# Shaping a minibinder against a LamB/YcsF family protein

The binder covers a surface of strands, flanking helices and loops on its target, a LamB/YcsF family protein from Gammaproteobacteria.

Target: MLKGVMRAVLAYDPSLPLMVMATADPGPFRALAAEMGISIWFETFADRAYDAQGHLVSRRLPNAVHHDEATIVAQAVALARGEALTASGGSALKLPCDTICVHGDNPESVAAVRAIREAFDSLVEA

Starting 65-residue binder: LRYFFFLNPDGSWVLIPVPRPGEEEDEDVETTTIYVDDDDDDEPTELIIYKAKGLSWVEIGPEYR

All structures and outcomes here are computed predictions, not measurements. Substitutions always belong to the binder, and their partners are marked as target residues.

## Round 1: F6I, R20G, T45I, S56P

Phe6 touches target Met19, Trp41 and Thr99, Arg20 pairs with target Asp105, and Thr45 and Ser56 graze the surface. Do these substitutions make the binder stick better?

Prediction: No, binding stays roughly level, so the starting design remains. Ile6 loses target Met19 and Gly20 loses the salt bridge, while Ile45 meets target Met1 and Val5. Gains may offset losses.

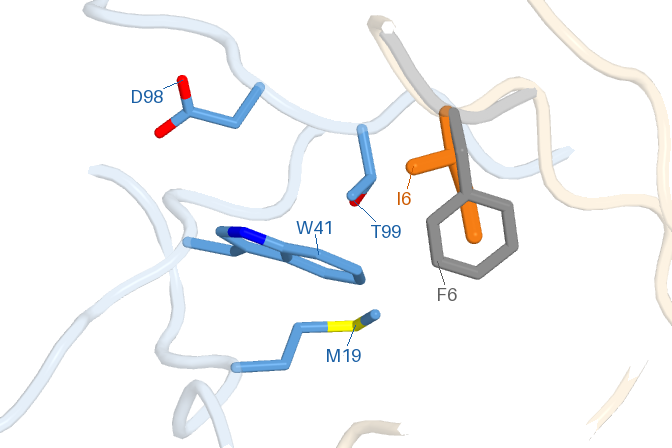
F6I near target Met19, Trp41 and Thr99, with the old side chain gray, the new one orange and target residues blue. Here and below, any dashes link polar atoms that lie close in one sampled model; the text counts only contacts that most of the models share.

## Round 2: F4K, L15W, D38V, V58A

Phe4 touches target Met19, Glu43 and Cys101; Leu15, target Val113 and Arg117; and Val58, target Val9, Leu16 and Leu18. Asp38 has no steady partner. Is this variant predicted to bind more strongly?

Prediction: No, it appears comparable and is set aside. Lys4 pairs with target Glu43, while Ala58 loses packing but keeps its backbone hydrogen bonds, perhaps limiting the cost.

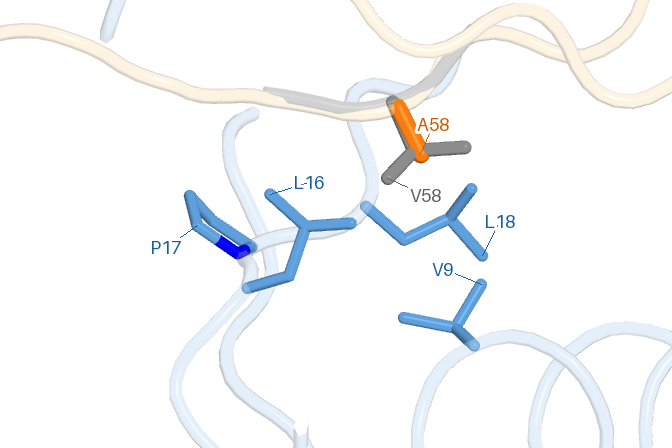
V58A near target Val9, Leu16 and Leu18.

## Round 3: F4L, L7R, S56R, R65Y

Phe4 and Arg65 both contact target Glu43, Leu7 bonds to the backbone of target Asp98, and Ser56 grazes target Leu16. Is this variant affinity-enhancing, affinity-reducing or neutral?

Prediction: Affinity-enhancing, and all four substitutions carry forward. Arg56 forms a salt bridge with target Asp13 and a hydrogen bond with target Ser15. Arg7 bonds to target Ala80, and Arg2 takes over pairing with target Glu43. These polar links may contribute, though none is tested alone.

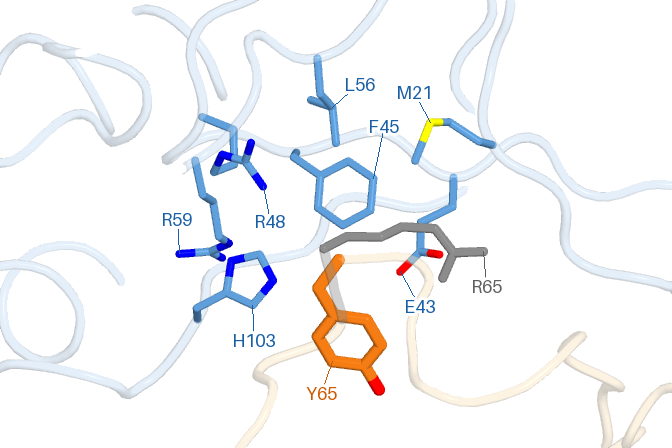
R65Y near target Glu43, Phe45, Arg48 and Arg59.

## Round 4: L1T, R2N, L47Y

Leu1 bonds through its backbone to target Gly104, Arg2 pairs with target Glu43, and Leu47 touches target Val5. Do these substitutions weaken or strengthen the grip?

Prediction: They weaken it and are dropped. Tyr47 adds contacts with target Ala8 and Val9, but Asn2 loses the salt bridge, a plausible cost beside an acidic residue.

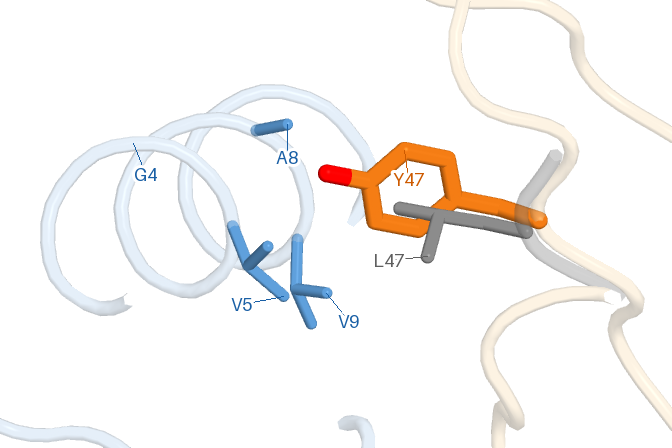
L47Y near target Val5, Ala8 and Val9.

## Round 5: L1K, E59V

Leu1 bonds to target Gly104, while Glu59 rests on target Met19 near the like-charged target Glu43. Is the interaction likely to be reinforced?

Prediction: No, it is likely left as is, and neither substitution is kept. Lys1 preserves the backbone bond and Val59 the packing. Removing the charge brings no evident benefit.

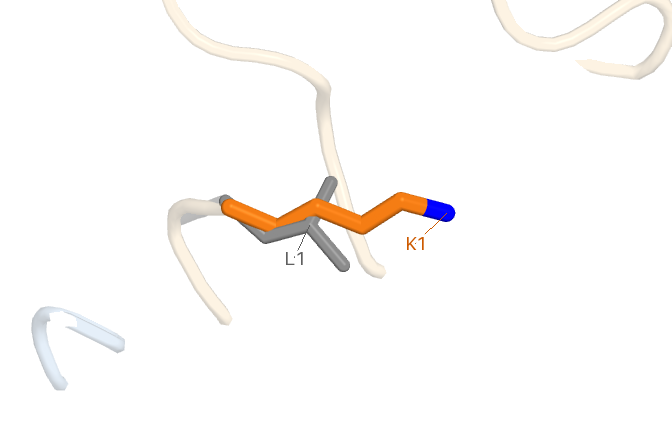
L1K, with no target residue close enough to draw.

## Round 6: F5S, I49M, E59W

Phe5 nestles among target Ile100, Val113, Ile116, Arg117 and Phe120. Ile49 touches target Tyr12 and Leu16, and Glu59 target Met19. Is binding lower or higher afterward?

Prediction: Far lower, so the variant is dropped. It cannot be placed reliably, leaving its contacts unknown. Small, polar serine probably leaves a hydrophobic pocket unfilled, though the other substitutions may contribute.

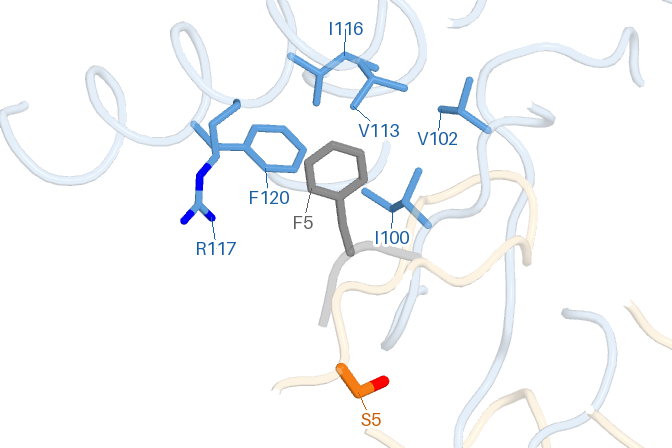
F5S laid onto the earlier design's pose, near target Ile100, Ile116 and Phe120.

## Round 7: V14Y, D38Q

Val14 has no steady partner, and Asp38 only brushes target Met1. Do these substitutions make the binder stick better?

Prediction: No, binding stays roughly where it was, and the best design so far stands. Gln38 hydrogen-bonds to target Met1, while Tyr14 finds no partner. Both positions seem peripheral.

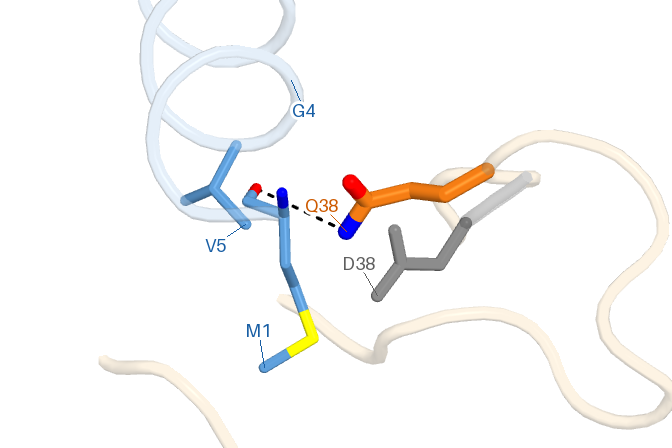
D38Q near target Met1, Gly4 and Val5.

## Round 8: L4A, R20D

Leu4 touches target Cys101, and Arg20 reaches from a loop to target Asp105. Is this variant predicted to bind more strongly?

Prediction: No, it appears to bind more weakly and is discarded. Ala4 scarcely reaches the target, and the salt bridge disappears. Round 1 tolerates losing that bridge, so reduced packing or the added negative charge may matter more.

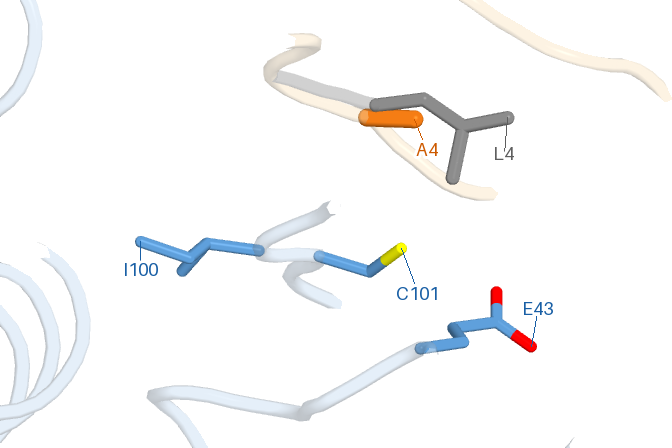
L4A near target Glu43, Ile100 and Cys101.

## Round 9: R2L, F5N, R20Y, I34R

Arg2 and Arg20 pair with target Glu43 and Asp105, Phe5 fills its pocket, and Ile34 touches target Tyr12. Is this variant affinity-enhancing, affinity-reducing or neutral?

Prediction: Strongly affinity-reducing, and nothing carries forward. No dependable bound arrangement emerges. As in round 6, a polar replacement for Phe5 is a likely cause, here compounded by removing both arginines.

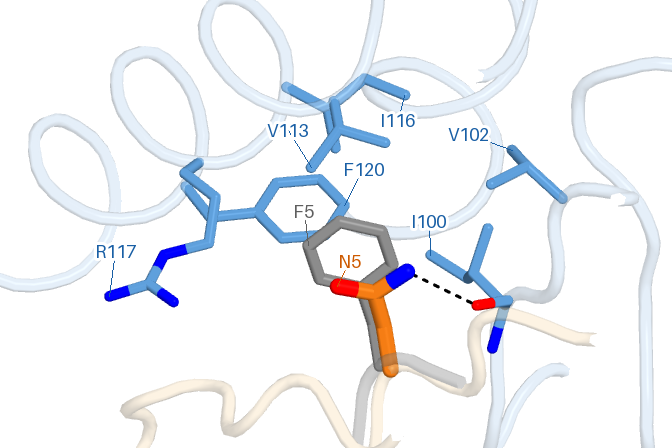
F5N near target Ile100, Ile116 and Phe120.

## Round 10: Y3F, F6I

On the first strand, Tyr3 touches target Val102, Gly104 and Val113, and Phe6 touches target Met19, Trp41 and Thr99. Does this pair weaken or strengthen the grip?

Prediction: It strengthens it, giving a new best design so far. Phe3 keeps its backbone bond to target Val102, and Ile6 retains target Trp41 and Thr99. Shedding a hydroxyl may suit the nonpolar surroundings of position 3. F6I also appears in the neutral round 1, which points toward Y3F without proving it.

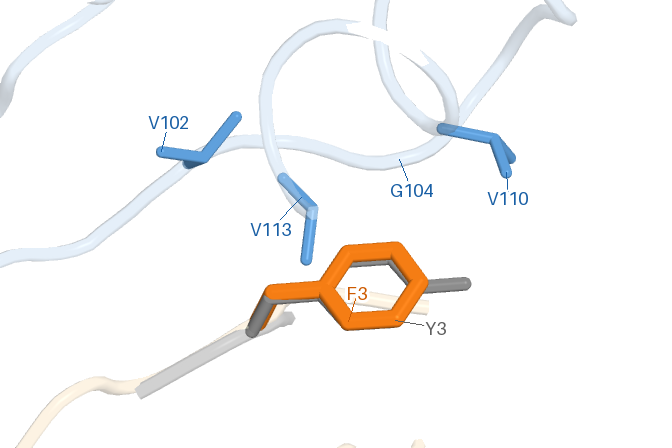
Y3F near target Val102, Gly104 and Val113.

## Round 11: L1F, F3A, I6Y, D38L

Leu1 bonds to target Gly104, Phe3 covers target Gly104 and Val113, Ile6 meets target Trp41 and Thr99, and Asp38 skims target Met1 and Gly4. Is the interaction likely to be reinforced?

Prediction: No, it is likely undermined, and the variant is dropped. Phe1 and Leu38 add packing and Tyr6 keeps the same partners, but Ala3 loses target Gly104. The missing ring may outweigh the additions.

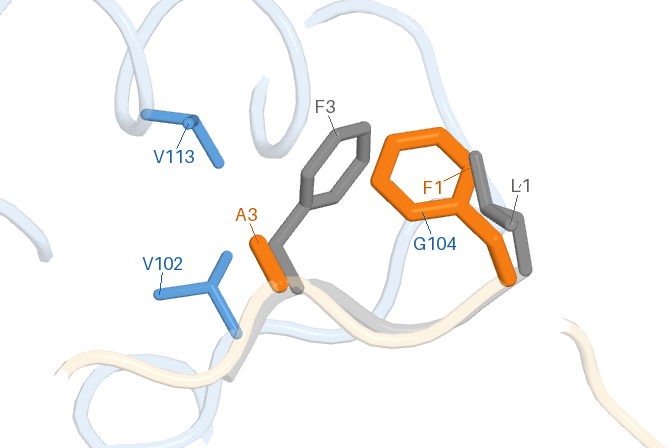
F3A and L1F near target Val102, Gly104 and Val113.

## Round 12: R7K, Y65F

Arg7 bonds to the backbones of target Ala80, Cys97 and Asp98. Tyr65 lies against target Met21, Phe45 and Leu56. Is binding lower or higher afterward?

Prediction: Essentially the same, so neither is adopted. Phe65 preserves the contacts, and Lys7 keeps only the bond to target Asp98. The hydroxyl and the arginine's extra bonds seem dispensable.

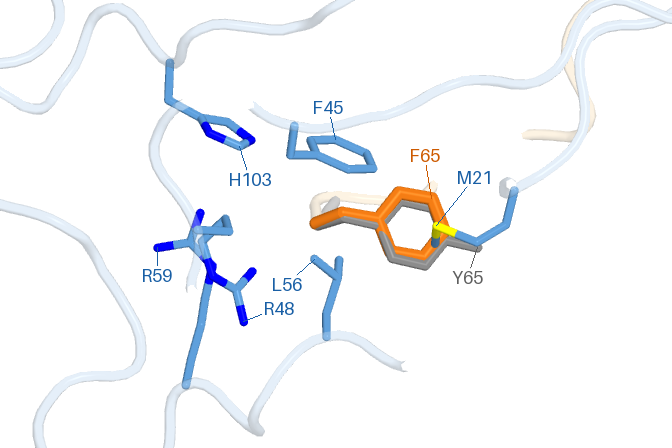
Y65F near target Met21, Phe45 and Leu56.

## Round 13: S12Q, V36A, I60V

Ser12, Val36 and Ile60 touch target Val124, Ala8 and Val5, respectively. Do these substitutions make the binder stick better?

Prediction: No, binding hardly moves, and they are set aside. Gln12 and Val60 make only glancing contact, while Ala36 and Thr45 settle against target Val5, possibly compensating.

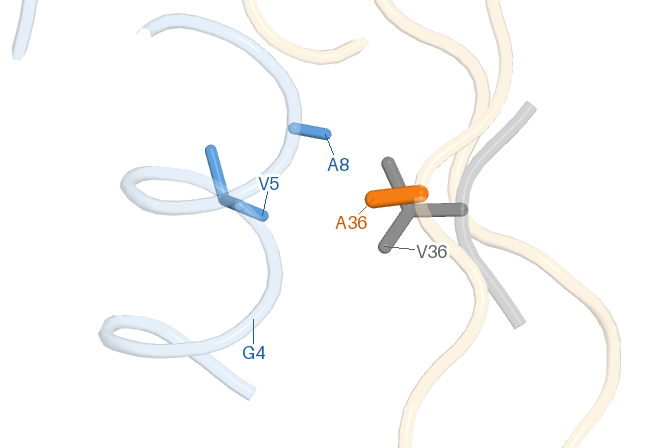
V36A near target Gly4, Val5 and Ala8.

## Round 14: F5L, L47F, E59V

Phe5 occupies its pocket, Leu47 touches target Val5, and Glu59 touches target Met19. Is this variant predicted to bind more strongly?

Prediction: No, it appears weaker and is not kept. Leu5 holds target Ile116 and Phe120 but loses target Val113 and Arg117, and Phe47 shifts to target Ala8 and Val9. Leucine may underfill the pocket, although round 4 also pairs an aromatic residue at position 47 with a predicted decline.

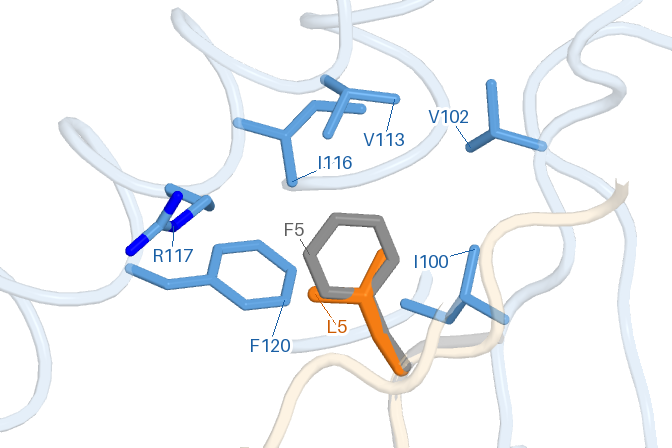
F5L near target Val113, Ile116, Arg117 and Phe120.

## Round 15: R7V, E27P, T45I

Arg7 bonds to target Ala80, Cys97 and Asp98, Glu27 has no steady partner, and Thr45 grazes target Met1 and Val5. Is this variant affinity-enhancing, affinity-reducing or neutral?

Prediction: Affinity-enhancing, and all three carry forward. Val7 keeps the backbone bond to target Asp98 and rests against it, while Ile45 engages target Met1 and Val5. Both hydrophobic side chains suit strands, which may help, though T45I also appears in the neutral round 1. Contacts reveal no role for Pro27.

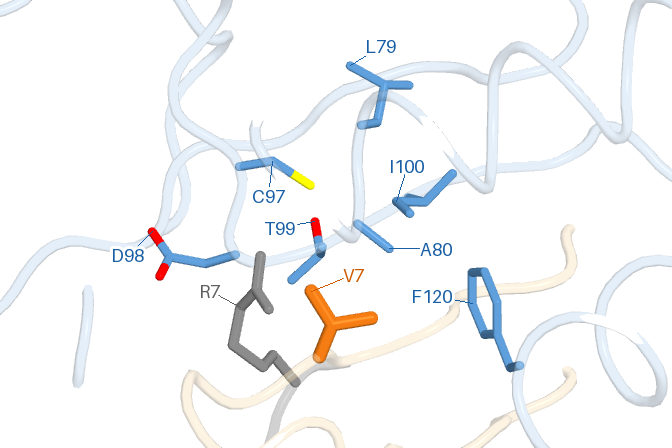
R7V near target Ala80, Cys97 and Asp98.

## Round 16: L4M, I6A, I49L

Leu4 touches target Met19 and Thr99; Ile6, target Trp41; and Ile49, target Tyr12 and Leu16. Do these substitutions weaken or strengthen the grip?

Prediction: They weaken it and are dropped. Met4 and Leu49 keep those partners, but Ala6 no longer reaches target Trp41, the likeliest cost.

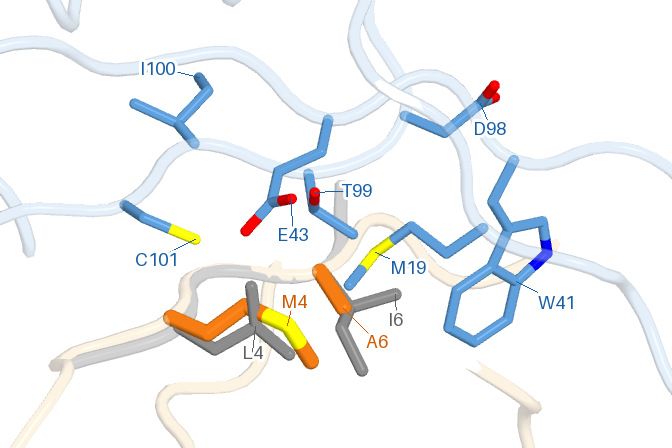
L4M and I6A near target Met19, Trp41, Thr99 and Cys101.

## What this target wants from a binder

The overall best design comes from round 15 and is predicted to bind far better than the start. It carries Y3F, F4L, F6I, L7V, E27P, T45I, S56R and R65Y.

Final sequence: LRFLFIVNPDGSWVLIPVPRPGEEEDPDVETTTIYVDDDDDDEPIELIIYKAKGLRWVEIGPEYY

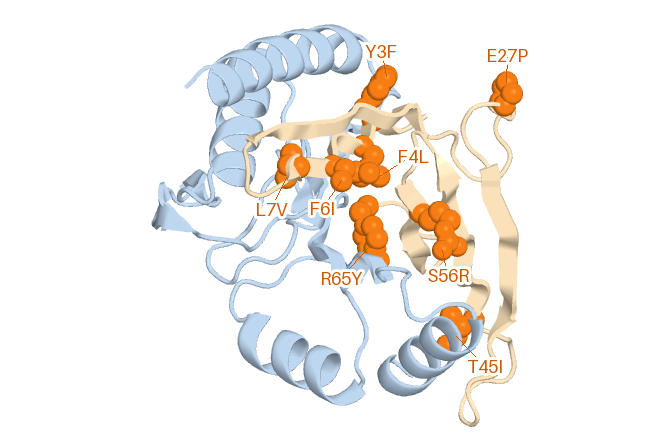
The final complex, with the target pale blue, the binder pale orange and changed side chains as orange spheres.

The predictions favor backbone pairing of binder positions 1, 3, 5 and 7 with target Gly104, Val102, Ile100 and Asp98, and of position 58 with target Pro17 and Met19. Hydrophobic side chains build on this framework: phenylalanine at 5 and 3, leucine at 4, isoleucine at 6 and valine at 7, with Ile45 and Leu47 against the target's first helix. Around them, the favored design places Arg2 and Arg56 opposite target Glu43 and Asp13, and an aromatic ring at 65.

The predictions argue most strongly against polar residues at position 5, and also against alanine at 3, 4 or 6, removing Arg2, and aromatic residues at 47. Because substitutions arrive in groups, each preference remains an inference.